A protein surface that mixes greasy side chains with charged ones poses an awkward problem: a binder must cover the hydrophobic patches without burying a charge that has no partner. The site considered here was such a surface, formed mostly by helix, on the addiction module toxin RelE. The binder was a nanobody, numbered sequentially along its chain, as was the target.

Target sequence: MREIDITEECLEFIDKQDDRVSLKFFQLIEVIGEIKIVNSNFLKKLQSTQFYELRIKAGNEYRIVIFAIDHLNFAECTKAVCLCGFQKKGTKDYKKVIKQAERILEDYQKEK

Starting nanobody: QVQLVESGGGLVRTGGSLRLSCAASGSNSIILAAKWYRQAPGLQREWIATIIGSDYIEYASSVEGRFTGSRENEETVYLYLNNLEPEDTAVYYCEVFIFKDLKRYWGQGTQVTVSS

Computed backbone of the complex, before any changes:
């Protein structure tokens, strides 16, 4: 069991998408909260970063950047936070997304 | 307002089968996830199955291979109980997570009785 928090930034992104994306997002939030070892088709570590990405396919491809709060290994963490999302269109430069996620994480941790 | 209707319980002999149903009603009540539980007299409620969307189904080891969860549509889930034994006698409950309001609802339960 794992507690999953969602930032306002992430919710704003999801609210802009159609209901198919929102439905899939909340289903996958339930999966990553209930399952200790999440299939790499849904959740994958972003190499050379402190983040994971949640992978959503609902017509188009979407990604949610996730931070495992209390453990580096997602399987062992009991609390995680969804920081932001984006639509994946062809080749995506993750550097901008990672910088955005880092700023959001910093703000999230200061409010704690 | 979401209402949850459970059905399909009853009396069956050892080795028999039943199909339990859990249906959400109300305007557009899409089930994100459903869990099945059972509670025998004098015992704690026991988790038996989890169904999340179309992609994930998990069973308790006590029922794996005998019980099968499925979805009829976005508003209804089933639990097929096969090769029933007297120790499967319990009230069976579903808990559903609803997309519309992001809340969880419990059914009233349906009795399953397995006679020898």
């Amino acid at each position: 069991m794992r507690e999953i928090d969602i930032t306002e930034e992430c919710l704003e992104f999801i609210d802009k998408q159609d209901d198919r994306v929102s439905l899939k997002f909340f289903q996958l939030i339930e999966v990553i909260g209930e399952i200790k070892i999440v299939n790499s088709n849904f959740l994958k570590k972003l190499q050379s970063t402190q983040f994971y990405e949640l992978r959503i396919k609902a017509g188009n491809e979407y990604r949610i950047v996730i931070f495992a709060i209390d453990h580096l290994n997602f399987a062992e963490c009991t609390k995680a936070v969804c920081l932001c999302g984006f639509q994946k269109k062809g080749t995506k430069d993750y550097k901008k997304v990672i910088k955005q996620a880092e700023r959001i994480l910093e703000d999230y941790q200061k409010e704690k | 307002q979401v209402q949850l209707v459970e059905s399909g319980g009853g009396l069956v002999r050892t080795g028999g089968s039943l199909r339990l149903s859990c249906a959400a009603s109300g305007s557009n009540s899409i089930i994100l996830a459903a869990k099945w539980y059972r509670q025998a007299p004098g015992l704690q409620r026991e988790w038996i199955a989890t169904i999340i969307g179309s992609d994930y189904i998990e069973y308790a080891s006590s029922v794996e291979g005998r019980f099968t969860g499925s979805r009829e549509n976005e508003e209804t889930v089933y639990l097929y109980l096969n090769n029933l034994e007297p120790e499967d006698t319990a009230v069976y409950y579903c808990e559903v997570f609803i997309f519309k309001d992001l809340k969880r609802y419990w059914g009233q339960g349906t009795q399953v009785t397995v006679s020898s």

All structures and binding effects were computed, and none was measured. Each trial was built on the baseline, the best design up to that point, and compared with it.

Trial 1 made the substitution Arg104Gly in the binder's CDR3, where the arginine formed a salt bridge with target Glu30. This was predicted to be a large downgrade to binding, and the baseline stood. The variant could not be placed reliably on the target. Glycine offers no counter-charge and loosens the backbone, so the loss of the ion pair, of loop rigidity or of both may have been responsible.

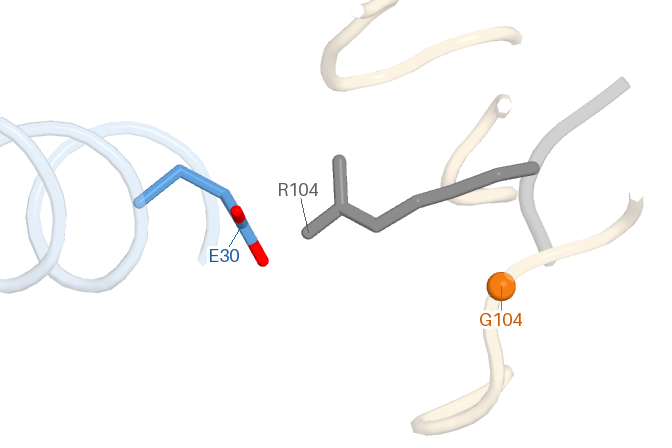
Arg104Gly beside target Glu30, with the old side chain in gray, the new one in orange and the target in blue. In every panel, a dashed line is a polar contact in that particular model; the text follows the consensus of the predictions, so the two can differ.

Trial 2 combined Ile52Arg and Tyr56Ser in CDR2. Ile52 lay against target Gln27, Glu30 and Val31, and Tyr56 against target Ile35. Given these substitutions, predicted binding dropped steeply, and they were discarded. No dependable binding geometry emerged. Together they probably stripped hydrophobic cover from Val31 and Ile35, although their separate effects could not be distinguished.

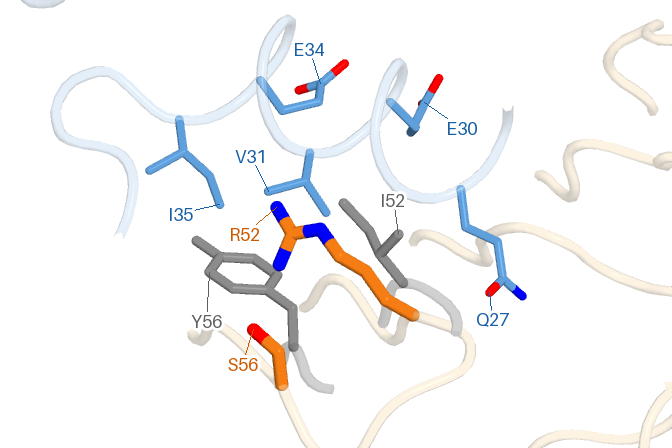
Ile52Arg and Tyr56Ser, overlaid on the baseline pose, with target Gln27, Glu30, Val31, Glu34 and Ile35.

Trial 3 introduced Leu32Asp in CDR1, where the leucine nestled against target Leu23, Phe26 and Gln27. The variant showed greatly reduced binding in the model and was dropped. Its position on the target was uncertain. A carboxylate is costly to remove from water, and a leucine and a phenylalanine would presumably offer it nothing in return.

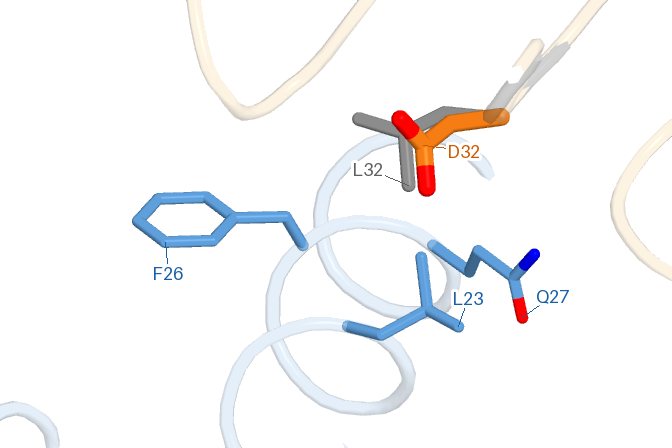
Leu32Asp, overlaid on the baseline pose, with target Leu23, Phe26 and Gln27.

Trial 4 tested Ile30Gly, at a CDR1 residue that only grazed target Leu23. By the calculation, the substitution appeared to compromise binding severely, and it was not kept. No convincing complex formed. So light a contact hardly explains the loss; the side chain may also have helped to hold CDR1 in shape.

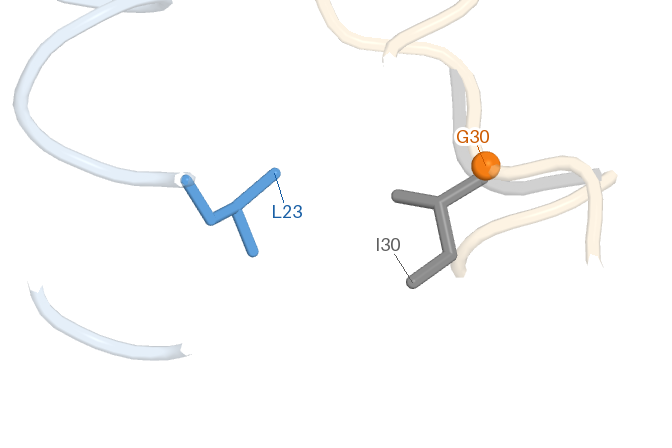
Ile30Gly, overlaid on the baseline pose, with target Leu23.

Trial 5 made Ala33Leu in CDR1, where the alanine's methyl group touched target Glu30. The prediction flagged a possible large loss of affinity, so alanine stayed. The variant found no settled orientation. There was probably too little room for leucine, which would also have crowded a charged group with hydrocarbon.

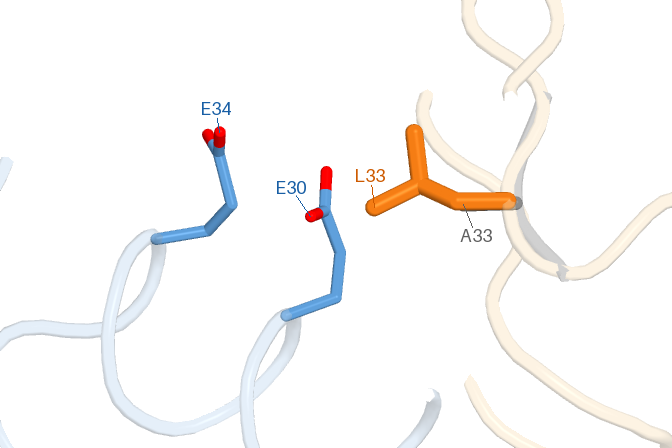
Ala33Leu, overlaid on the baseline pose, with target Glu30 and Glu34.

Trial 6 introduced Phe99Asn in CDR3, replacing a ring that rested on target Ser22 and Leu23. This rendered the modelled binder far less sticky toward the target, and it was set aside. The model gave no trustworthy pose. A small amide probably could not cover the helix as a broad, flat ring had.

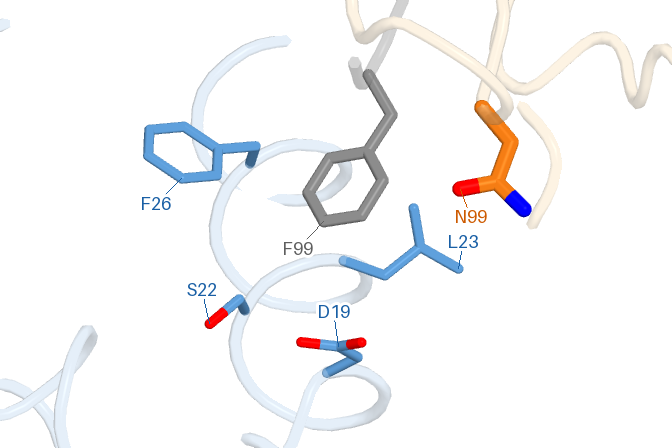
Phe99Asn with target Asp19, Ser22, Leu23 and Phe26.

Trial 7 tested Leu32Ile, at the CDR1 leucine that touched target Leu23, Phe26 and Gln27. This counted as a large predicted upgrade to binding, and the variant became the baseline. Ile32 lay against Phe26 and Gln27 but no longer Leu23, and a salt bridge between binder Asp55 and target Lys24 disappeared. Those contacts do not account for the gain. Isoleucine is just as hydrophobic as leucine but branches nearer the backbone, which may have improved the fit or steadied the loop.

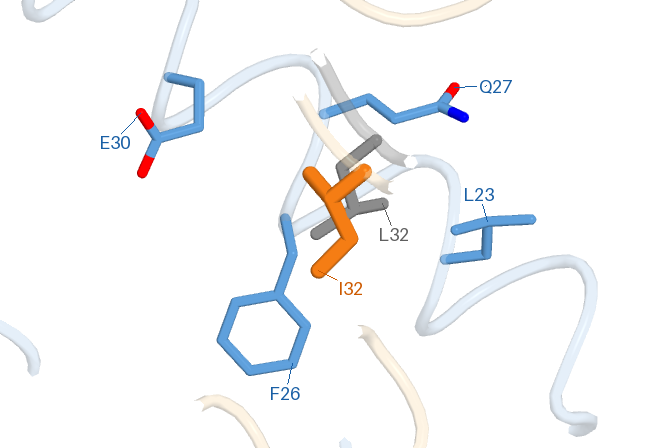
Leu32Ile with target Leu23, Phe26, Gln27 and Glu30.

Trial 8 made Tyr56Ile in CDR2, where the tyrosine now covered target Val31 as well as Ile35. With this substitution, predicted binding stayed about level, and tyrosine was retained. Ile56 met target Phe42 instead, while binder Glu58 came to rest on Ile35 and binder Ile52 lost a contact with target Glu34. One set of packing contacts seemed to have been traded for another of similar worth.

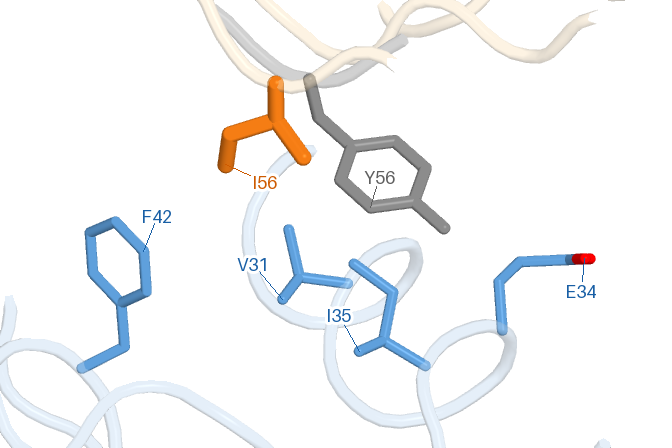
Tyr56Ile with target Val31, Glu34, Ile35 and Phe42.

Trial 9 paired Ile32Pro with Phe99Leu. Ile32 touched target Phe26 and Gln27, and in this baseline Phe99 spread across target Asp19, Ser22, Leu23 and Phe26. The variant showed much weaker computed binding and was rejected. It could not be seated with any certainty. Proline might have distorted CDR1, and leucine lacked the flat face of a ring, but neither could be blamed individually.

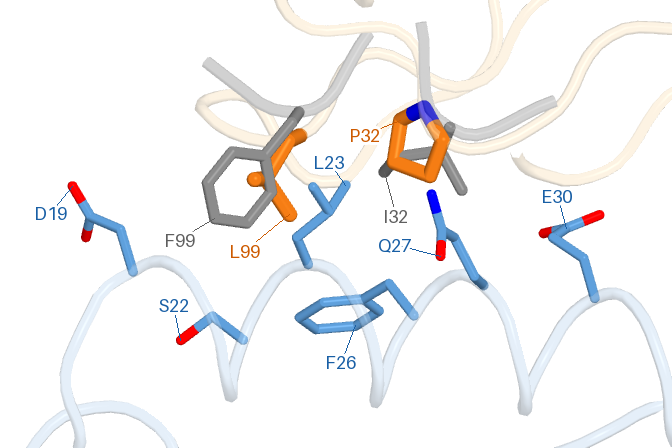
Ile32Pro and Phe99Leu with target Asp19, Ser22, Leu23, Phe26, Gln27 and Glu30.

Trial 10 combined Ile52Tyr and Tyr56Leu in CDR2. Ile52 contacted target Gln27, Glu30, Val31 and Glu34, and Tyr56 contacted Val31 and Ile35. In the simulation, the pair appeared to impair binding badly, leaving the baseline unchanged. Tyr52 gave up Gln27 and reached Ile35, while Leu56 kept the partners of the tyrosine it replaced. Such similar contacts say little about so large a loss. Extra bulk at position 52 might have spoiled the fit, but it was not tested alone.

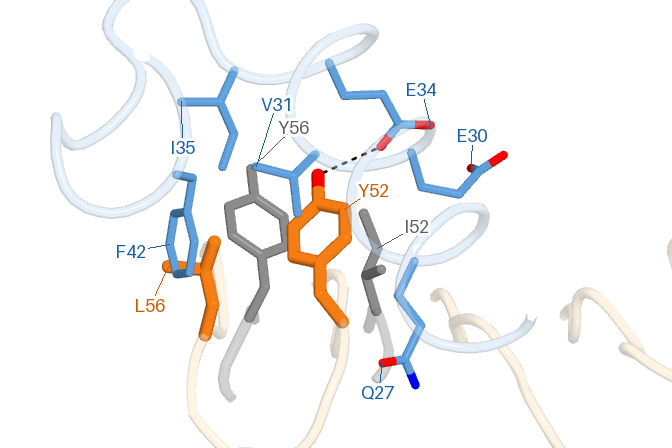
Ile52Tyr and Tyr56Leu with target Gln27, Glu30, Val31, Glu34, Ile35 and Phe42.

Trial 11 introduced Ile32Arg, at the CDR1 residue lying on target Phe26 and Gln27. The model warned of a large loss of affinity, and isoleucine remained. No reliable pose was obtained. With aspartate also disfavored, this position seemed to need a compact hydrophobic group and to accept neither sign of charge.

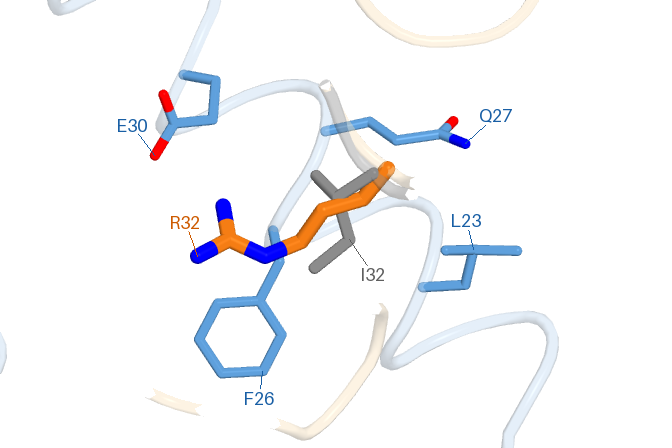
Ile32Arg, overlaid on the baseline pose, with target Leu23, Phe26, Gln27 and Glu30.

Trial 12 tested Ala33Tyr, at the CDR1 alanine adjoining target Glu30. The substitution was predicted to make the binder adhere far less well, and it was not adopted. Tyr33 still touched Glu30 but gained no other partner. As with leucine, the likely difficulty was bulk in a tight space.

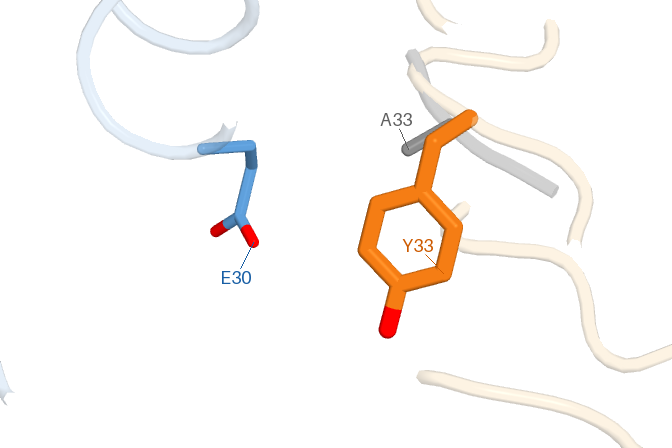
Ala33Tyr with target Glu30.

Trial 13 made Ala33Ser, at the same methyl contact with target Glu30. This was best regarded as neutral for predicted binding, so alanine was kept. Ser33 stayed against Glu30 and formed a hydrogen bond to it, while binder Tyr56 lost touch with target Val31. Serine was evidently small enough to fit, but its hydrogen bond may only have replaced one made with water.

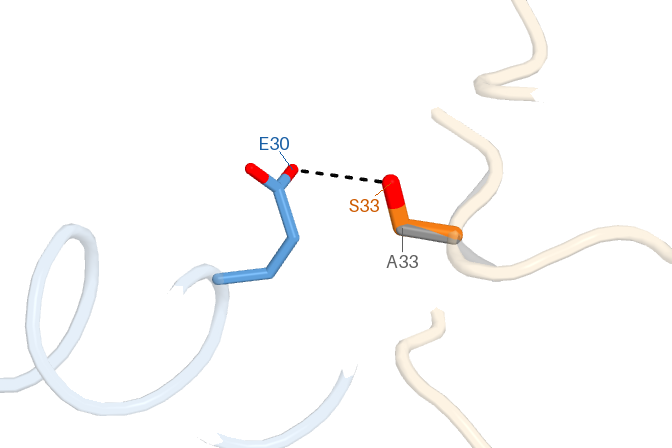
Ala33Ser with target Glu30.

Trial 14 combined Ile32Thr and Lys35Glu in CDR1. Ile32 rested on target Phe26 and Gln27, and Lys35 formed a salt bridge with target Glu34. Given both changes, computed binding fell sharply, and neither was carried forward. The variant had no well-defined place on the target. Glu35 would be expected to repel Glu34, and threonine kept isoleucine's branching while losing much of its hydrophobicity; either or both could have mattered.

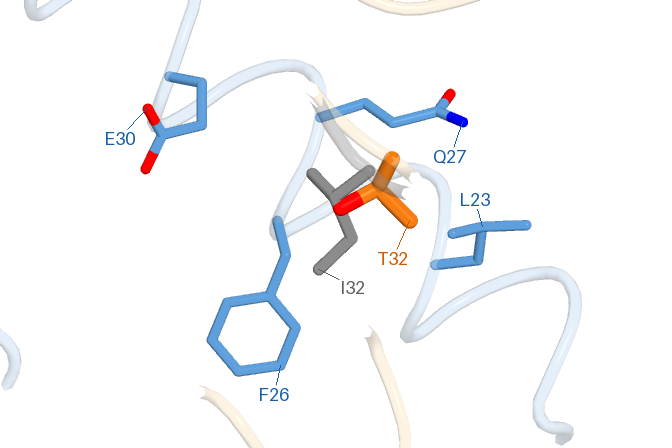
Ile32Thr, overlaid on the baseline pose, with target Leu23, Phe26, Gln27 and Glu30.

Trial 15 paired Ile30Leu in CDR1 with Phe99His in CDR3. Ile30 now leaned on target Leu23, and Phe99 on target Asp19, Ser22, Leu23 and Phe26. The variant showed improved binding in the model and became the baseline. Leu30 kept the Leu23 contact. His99 left Asp19 but remained against Ser22, Leu23 and Phe26, adding hydrogen bonds to Ser22 and the backbone of Leu23. Elsewhere, binder Asp55 regained its salt bridge with target Lys24 and touched Phe42, framework Glu74 met target Leu23, and binder Ile52 parted from Glu34. Histidine plausibly helped by offering polar atoms within a flat ring, which asparagine could not do, but the credit belonged to the pair.

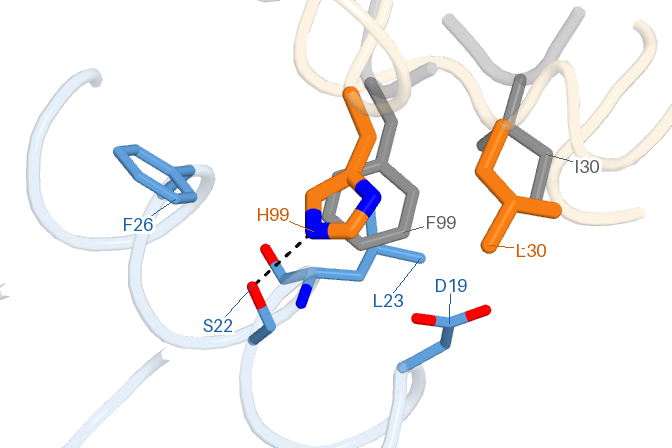
Ile30Leu and Phe99His with target Asp19, Ser22, Leu23 and Phe26.

Trial 16 introduced Asp55Phe in CDR2, where the aspartate paired with target Lys24 and touched target Phe42. According to the calculation, the substitution appeared to boost binding, and it joined the baseline. Phe55 lay against Lys24, Gln27, Leu28 and Phe42. An exposed salt bridge often contributes little because water competes for both charges. Covering Leu28, Phe42 and perhaps the hydrocarbon stem of Lys24 was probably worth more.

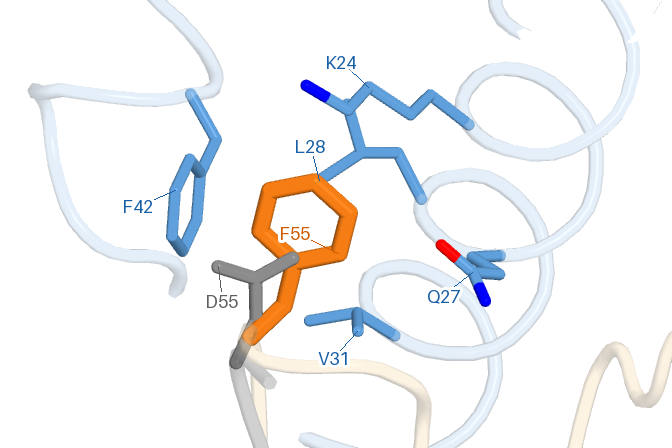
Asp55Phe with target Lys24, Gln27, Leu28, Val31 and Phe42.

Trial 17 tested Phe97Leu in CDR3, where the ring abutted target Glu30. The prediction pointed to little or no change in affinity, and phenylalanine stayed. Leu97 preserved the contact, and binder Glu74 gained a hydrogen bond to target Gln27. A fairly large nonpolar side chain seemed sufficient here, whether aromatic or not.

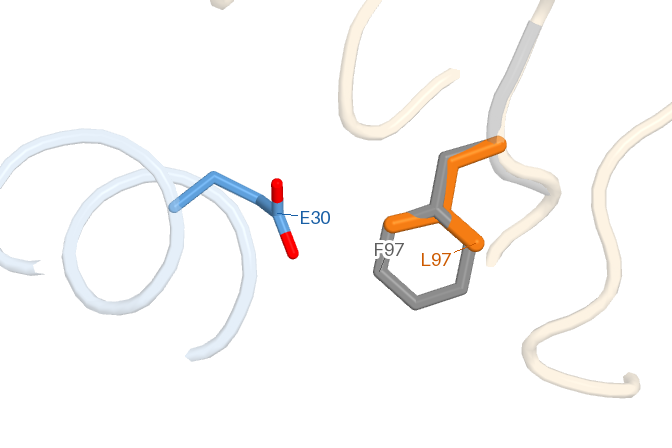
Phe97Leu with target Glu30.

Trial 18 made Phe55Ser, at the CDR2 ring covering target Lys24, Gln27, Leu28 and Phe42. This left the modelled binder less sticky toward the target, so Phe55 was retained. Ser55 made no lasting contact, although binder Tyr56 returned to target Val31. The result suggested that the earlier gain had come from the ring's packing rather than merely from removing a negative charge.

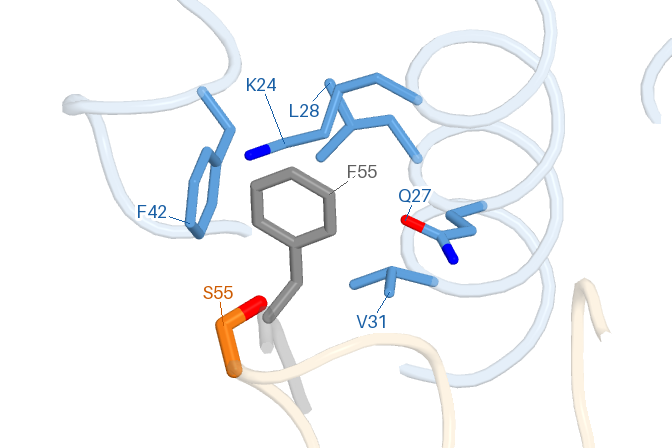
Phe55Ser with target Lys24, Gln27, Leu28, Val31 and Phe42.

Trial 19 introduced Asn28Asp in CDR1, where the asparagine formed a hydrogen bond with target Asp19. The substitution amounted to a neutral one for predicted binding and was not carried forward. Asp28 had no persistent partner on the target. Like charges would tend to move apart, and the lost bond, at the edge of the site, had probably been worth little.

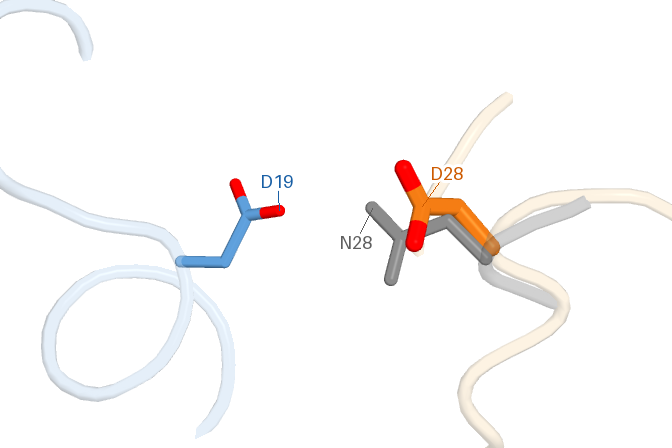
Asn28Asp with target Asp19.

The best design overall was therefore the one from trial 16, carrying Ile30Leu, Leu32Ile, Asp55Phe and Phe99His. It was predicted to bind far better than the starting nanobody, and its interface was modelled with confidence.

Final nanobody: QVQLVESGGGLVRTGGSLRLSCAASGSNSLIIAAKWYRQAPGLQREWIATIIGSFYIEYASSVEGRFTGSRENEETVYLYLNNLEPEDTAVYYCEVFIHKDLKRYWGQGTQVTVSS

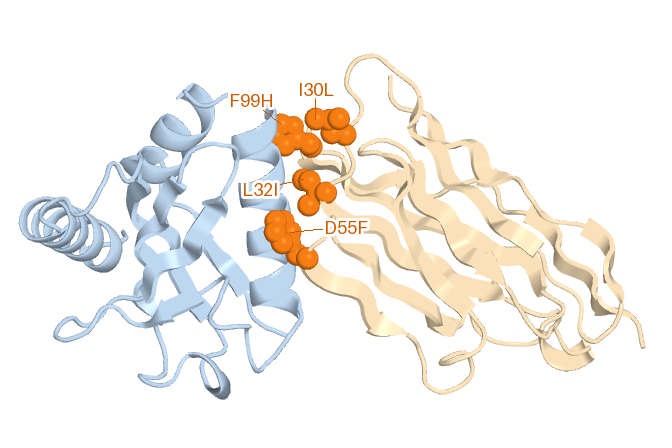
The final complex, with the target in pale blue, the binder in pale orange and the side chains that differ from the start as orange spheres.

For this target, the predictions favored closely fitted cover along the helix. Binder position 32, on target Phe26 and Gln27, did best with isoleucine. Position 55 favored a large hydrophobic ring over target Leu28 and Phe42, even at the price of a salt bridge. Position 99, over target Ser22, Leu23 and Phe26, appeared to need a flat ring, and the best design combined histidine there with leucine at position 30, against Leu23. Ile52 and Tyr56 covered target Val31 and Ile35, respectively, although the isoleucine was never varied alone.

Toward the acidic part of the site, the predictions favored keeping binder Arg104 opposite target Glu30 and, on less direct evidence, Lys35 opposite Glu34. Position 33 had to stay as small as alanine or serine, while positions 28, 56 and 97 each tolerated a replacement. The computed results argued against charge at position 32, bulk at 33, small polar side chains at 55 or 99, and glycine at 30 or 104.